Interviewer: The site on this target, a cupin from Actinomycetota, sets an acidic, glycine-rich loop beside strands bearing small nonpolar and polar side chains. How does a nanobody satisfy both?

The target sequence is: MLIDFNAIRETVVPGMNDGEGVVGARMQVNDSGRFVLTRIPSGSSIGVHEQRTSDDINYVISGTGIAVCDGTRENLVPGVCHVCPTGSSHSIVNTGTDDLLLFTFVAAG

The starting nanobody, numbered sequentially rather than by an antibody scheme, is: QVQLVESGGALVQPGGSLRLSCAASGFIRRGPVGRWYRQAPGKEREWVAGMYPRYDFTSYEDSVKGRFTISRDDARNTVYLQMNSLKPEDTAVYYCNVLSRRSYWGQGTQVTVSS

Here is the predicted structure of the unmutated complex.
Amino acid sequence: MLIDFNAIRETVVPGMNDGEGVVGARMQVNDSGRFVLTRIPSGSSIGVHEQRTSDDINYVISGTGIAVCDGTRENLVPGVCHVCPTGSSHSIVNTGTDDLLLFTFVAAG
Amino acid sequence: QVQLVESGGALVQPGGSLRLSCAASGFIRRGPVGRWYRQAPGKEREWVAGMYPRYDFTSYEDSVKGRFTISRDDARNTVYLQMNSLKPEDTAVYYCNVLSRRSYWGQGTQVTVSS
Repeated sequence: MLIDFNAIRETVVPGMNDGEGVVGARMQVNDSGRFVLTRIPSGSSIGVHEQRTSDDINYVISGTGIAVCDGTRENLVPGVCHVCPTGSSHSIVNTGTDDLLLFTFVAAG
Repeated sequence: QVQLVESGGALVQPGGSLRLSCAASGFIRRGPVGRWYRQAPGKEREWVAGMYPRYDFTSYEDSVKGRFTISRDDARNTVYLQMNSLKPEDTAVYYCNVLSRRSYWGQGTQVTVSS
């Protein structure tokens, strides 16, 4: 099975989880879970939220930013993977000047 | 509805200092992202500094680190840029950007650093 995010229309969500600015998402859902190409423009954020059912896995493709997970700040640079475990809360902020581009995966429950 | 007014731009000699102000009128929910950009003649607008109050985080473009300081006065709903050790290459129109659910821009203030 191939998921081609280039063939998926981006949905733009203002104020995601009470964050700043907008977040763009290209998403495919199947029996394995939720596969997302996540785009966070400069200054924008995914606001603080709890992972209630599954880990939220975010691999940084390009750009820079921070994640705050249960109060701990984590630097986001290309090649790192931010994981918010089930039961934890996190936010993701683009503190850079370019788009922060993430591959996001949330496993089916 | 929300208006941003920059002030403090001036002509100054190299090595001098300026403080830019960006005052917001109208309602903006608490803790918005505050940023400063600049644009020199014939060049693209470039980011200079940002502050993220909800995350207790500030950041600066490399060429201004240690010389410029971004700050905020919540009571006055104002973002500042303190610019020290000014250089001719800092000459630009400086723009304030405030990001909440929407992005707001000021009209700019001219900073000229010249002998």

Designer: Every structure and binding effect here is computed, not observed. Initially, the binder's R29 and R101 and its CDR2 residue R54 form salt bridges with the target loop at D18 or E20. The aromatic rings of CDR2 lie against the strands and the neighboring T95.

Interviewer: How would a variant carrying Y52T in CDR2 fare against the starting design?

Designer: Likely far worse. The tyrosine rests against the target's V93 and T95, and with threonine the binder has no reliable placement. The short side chain probably cannot cover that patch.

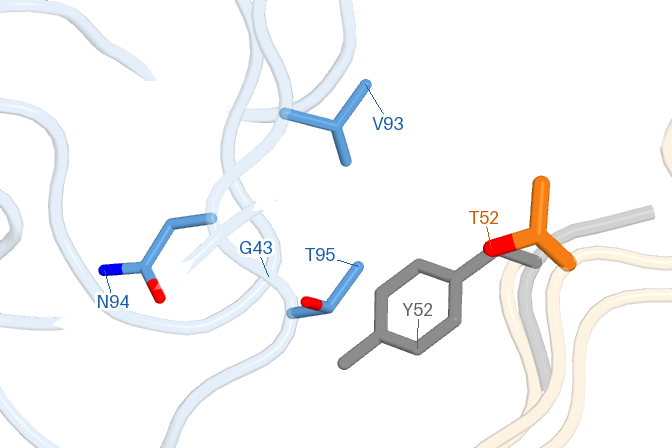
Y52T overlaid on the earlier pose near target V93 and T95, with the old side chain gray, the new one orange and target residues blue. Dashes in these pictures mark polar contacts in a single prediction; the text counts only contacts that most of the models share.

Interviewer: Which way does affinity move with Y52H, D56M and L99S together?

Designer: Sharply downward, in the prediction, with no dependable pose. The edits alter the ring at 52, an aspartate whose backbone hydrogen-bonds to target R73, and a CDR3 leucine lying against target E20, G21 and G43. Lost nonpolar contact is a plausible cause, but no edit is isolated.

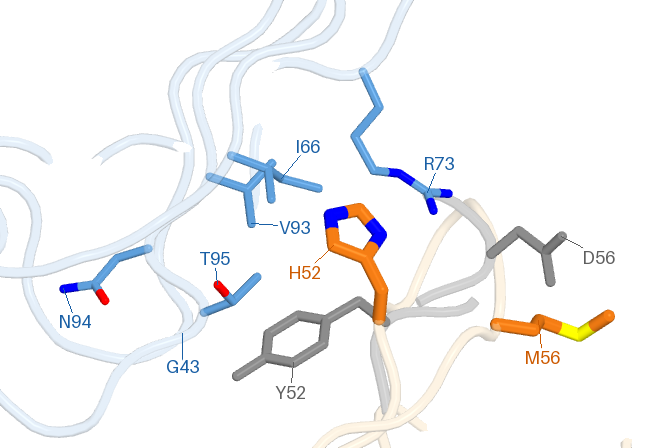
Y52H and D56M overlaid on the earlier pose near target R73, V93 and T95.

Interviewer: Is S59L in CDR2 likely to strengthen binding?

Designer: No, it probably weakens it. The serine only grazes target T95, yet with leucine the placement becomes uncertain. So faint a contact does not explain the loss.

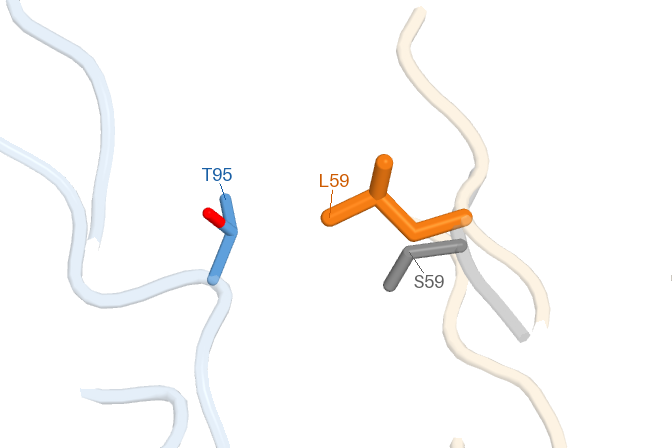
S59L beside target T95.

Interviewer: Does the F57Y variant bind more tightly or more loosely?

Designer: More tightly, by prediction, so it becomes the best design so far. Either CDR2 ring lies against the target's I66, R73 and T95. The hydroxyl may suit the polar edge of that patch, though no new hydrogen bond appears.

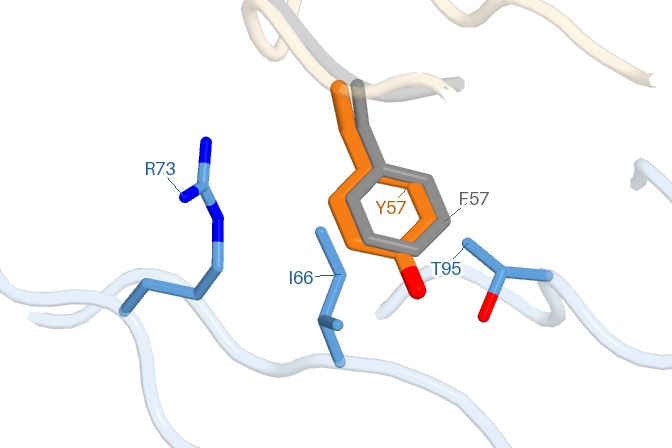
F57Y beside target I66, R73 and T95.

Interviewer: How would adding L99I, S100T and R101I in CDR3 compare with that?

Designer: Likely better, and all three are carried forward. I99 keeps contact with target G43 but lets go of E20 and G21, while T100 preserves the backbone hydrogen bond to G21. R101 has already lost its salt bridge in the F57Y design, and isoleucine likewise only skims the target. Elsewhere, binder Y55 gains a hydrogen bond to target E20 and contact with S91. These β-branched residues may steady CDR3, but none can take individual credit.

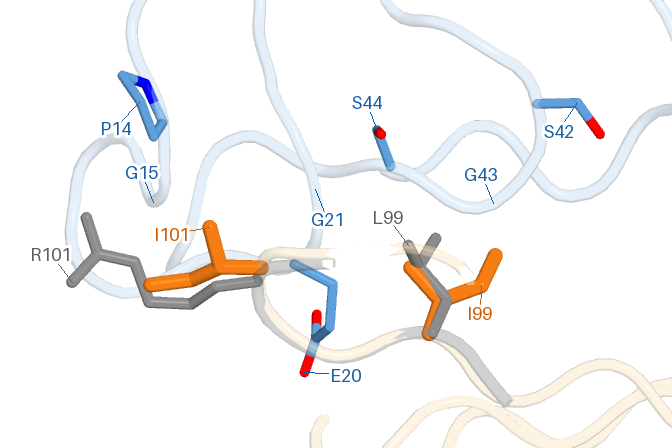
L99I and R101I near target P14, E20, G21 and G43.

Interviewer: Where does R54Y take the affinity?

Designer: The prediction falls steeply. The arginine forms salt bridges with target D18 and E20 and hydrogen-bonds to the D18 backbone, whereas tyrosine merely leans on E20. The binder's neighboring Y55 also loses its hydrogen bonds to target E20 and S45. A neutral ring seems unable to replace positive charge against this acidic loop.

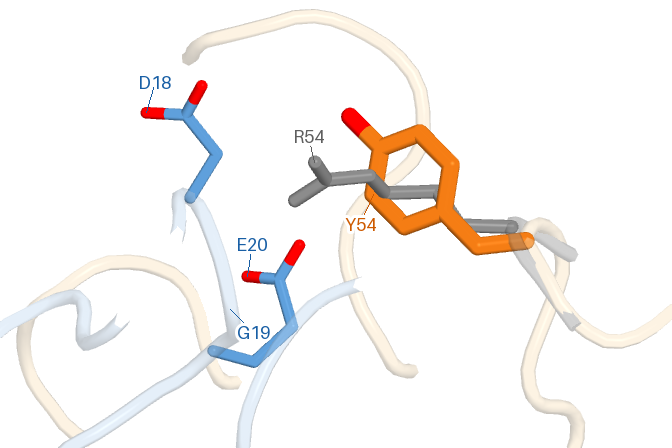
R54Y beside target D18, G19 and E20.

Interviewer: Are Y52N and I99L together likely to tighten binding?

Designer: No, they probably weaken it greatly, and no trustworthy pose emerges. Leucine at 99 is tolerated in earlier designs, so I suspect the small, polar asparagine, which takes the ring away from target V93 and T95.

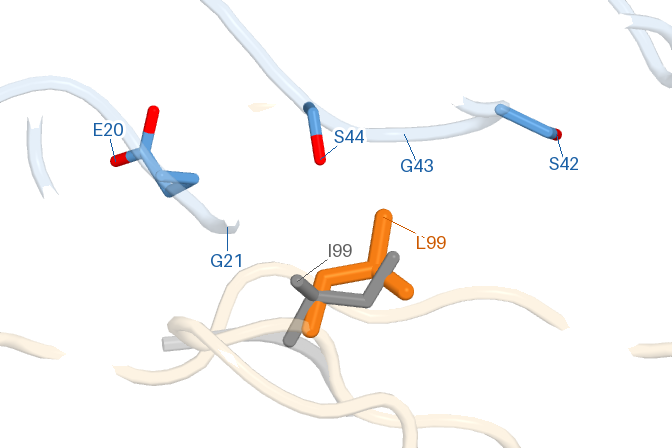
I99L overlaid on the earlier pose near target E20, G21 and G43.

Interviewer: Is binding tighter or looser with R29K in CDR1?

Designer: Neither; it is predicted to be about the same, so arginine stays. In the best design so far, R29 pairs with target D18 and hydrogen-bonds to the G19 backbone. Lysine keeps only the salt bridge, suggesting that the hydrogen bond adds little.

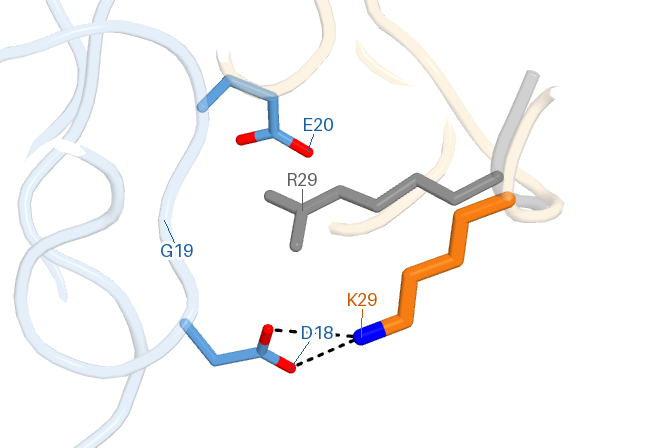
R29K beside target D18, G19 and E20.

Interviewer: How would V33I with Y57V fare against the best design so far?

Designer: Likely far worse, with no settled position on the target. One edit enlarges a CDR1 side chain touching target E20, and the other removes the ring from target I66, R73 and T95. Crowding or lost coverage could each be responsible.

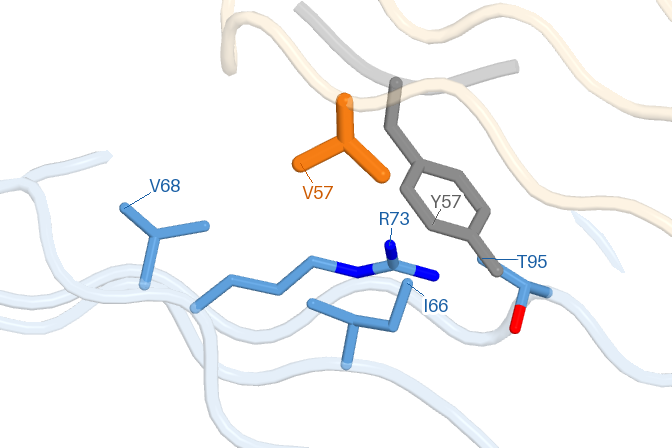
Y57V near target I66, V68, R73 and T95.

Interviewer: Which direction does affinity take with V33L and I101Y?

Designer: Far downward, as modelled, and the pose is unreliable. Binder V33 sits against target E20, while I101 only brushes P14, G21 and V22. The replacements may be too bulky beside that loop, but their effects cannot be separated.

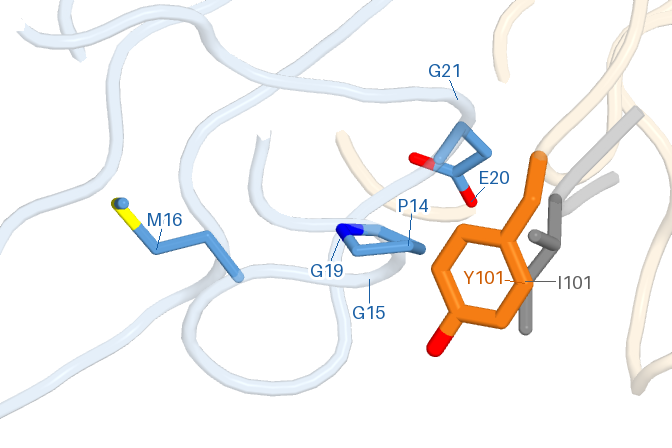
I101Y overlaid on the earlier pose near target P14, G15 and G21.

Interviewer: Is Y57Q alone likely to help?

Designer: No, it probably costs a great deal, leaving no convincing pose. Glutamine is polar and flexible, and lacks the flat face that phenylalanine and tyrosine present to target I66, R73 and T95. This single edit suggests that the ring itself matters.

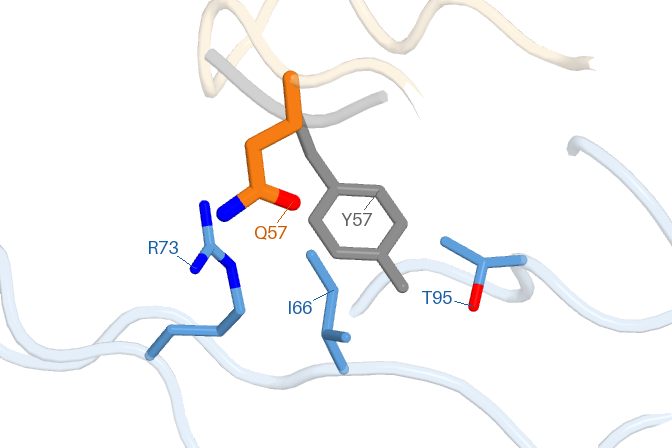
Y57Q overlaid on the earlier pose near target I66, R73 and T95.

Interviewer: Does a variant with R29D, Y57P and T100V hold more tightly or more loosely?

Designer: Much more loosely, the prediction says, and its placement is unresolved. Aspartate brings negative charge toward target D18, while proline removes the ring at 57 and constrains the backbone. Valine could in principle keep the backbone bond to target G21. Losing the ring might alone suffice, so this says little about the other edits.

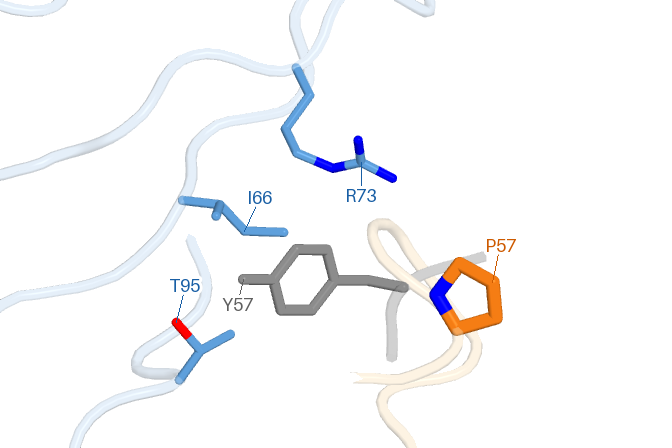
Y57P overlaid on the earlier pose near target I66, R73 and T95.

Interviewer: How would R29K, T100S and I101R compare with the best design so far?

Designer: Likely worse. K29 still pairs with target D18, S100 keeps the backbone bond to G21, and R101 makes only glancing contact. Since R29K alone is about neutral, the CDR3 reversions are the likelier cause, though their contacts do not show why.

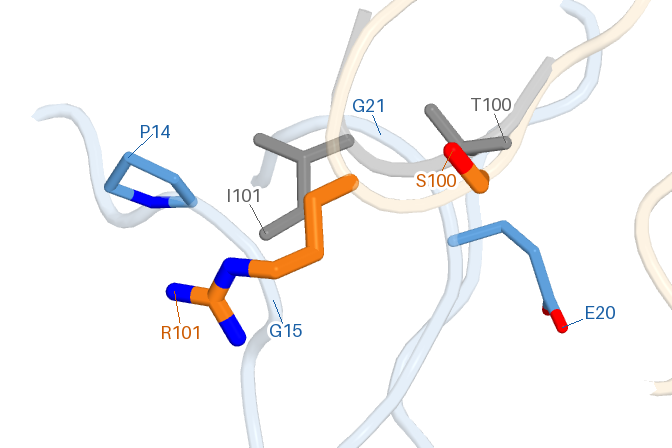
T100S and I101R near target P14, G15, E20 and G21.

Interviewer: What happens to affinity with Y55F, Y57F and T100P?

Designer: It is predicted to drop heavily, with no credible pose. Phenylalanine at 55 lacks the hydroxyl for hydrogen bonding to target E20 and S45. Proline has no amide hydrogen and may disturb the backbone pairing with target G21. Y57F also undoes an earlier gain, so the blame cannot be assigned.

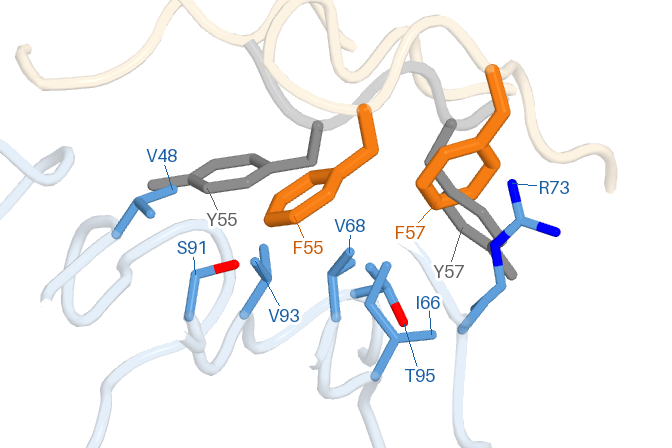
Y55F and Y57F overlaid on the earlier pose near target I66, R73, S91 and V93.

Interviewer: Is R29T likely to strengthen binding?

Designer: No, it is probably neutral, and arginine is retained. Threonine gives up the links to target D18 and G19 and makes no lasting contact of its own. This salt bridge therefore looks dispensable, perhaps because water competes for it.

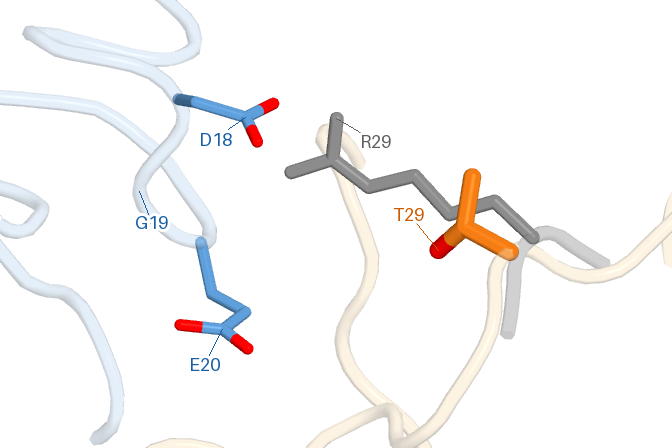
R29T beside target D18, G19 and E20.

Interviewer: Do G31N and Y52F together make binding tighter or looser?

Designer: Tighter, by prediction, and both are kept. In CDR1, residue 31 only grazes target E20 before and after. F52 maintains contact with target V93 and T95 and adds G43, while binder Y55 loses some contact with S45. Shedding the hydroxyl may let the ring sit more snugly, but neither edit is seen alone.

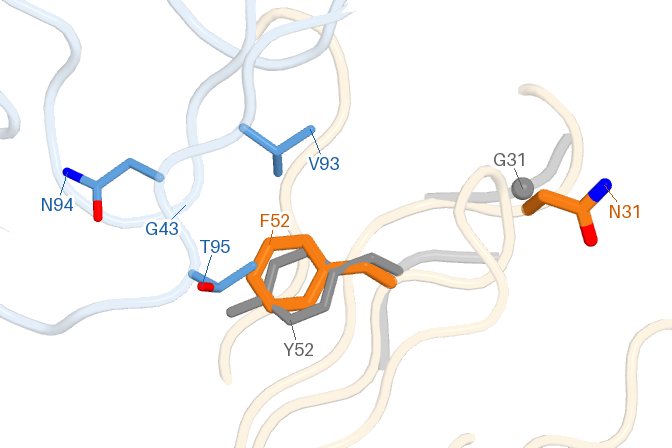
Y52F and G31N with target G43, V93, N94 and T95.

Interviewer: Which design comes out best overall?

Designer: That last variant, carrying G31N, Y52F, F57Y, L99I, S100T and R101I. It has a confidently modelled interface and is predicted to bind far better than the starting nanobody.

Its sequence is: QVQLVESGGALVQPGGSLRLSCAASGFIRRNPVGRWYRQAPGKEREWVAGMFPRYDYTSYEDSVKGRFTISRDDARNTVYLQMNSLKPEDTAVYYCNVITIRSYWGQGTQVTVSS

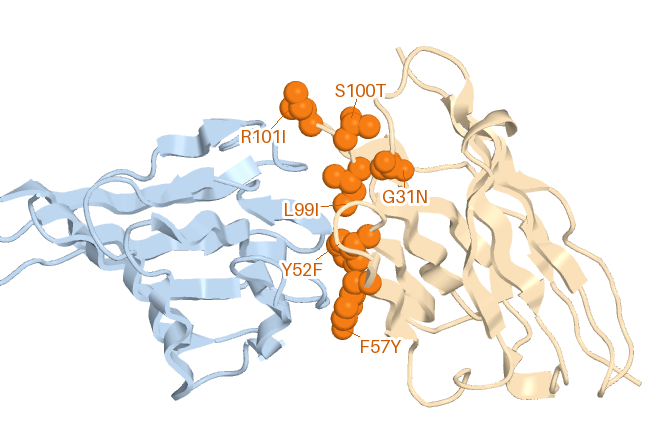
The whole final complex, with the target pale blue, the binder pale orange and side chains that differ from the start as orange spheres.

Interviewer: So what does this target want from a binder?

Designer: The predictions favor an aromatic CDR2 with positive charge facing the acidic loop. Binder position 52 suits phenylalanine or tyrosine over target V93 and T95, and 57 suits a ring, preferably tyrosine, over I66, R73 and T95. Between them, binder R54 pairs with target D18 and E20, and Y55 hydrogen-bonds to E20 and S45. In CDR3, I99, T100 and I101 are favored as a set, with the backbone of 100 bonded to target G21. Binder position 29 is forgiving, accepting arginine, lysine or threonine.

The predictions argue against giving up the ring at 52 or 57, trading R54 for tyrosine, or putting leucine at 59. More tentatively, since these edits come only in combinations, they discourage extra bulk at 33 or 101, proline at 100 and losing the hydroxyl at 55.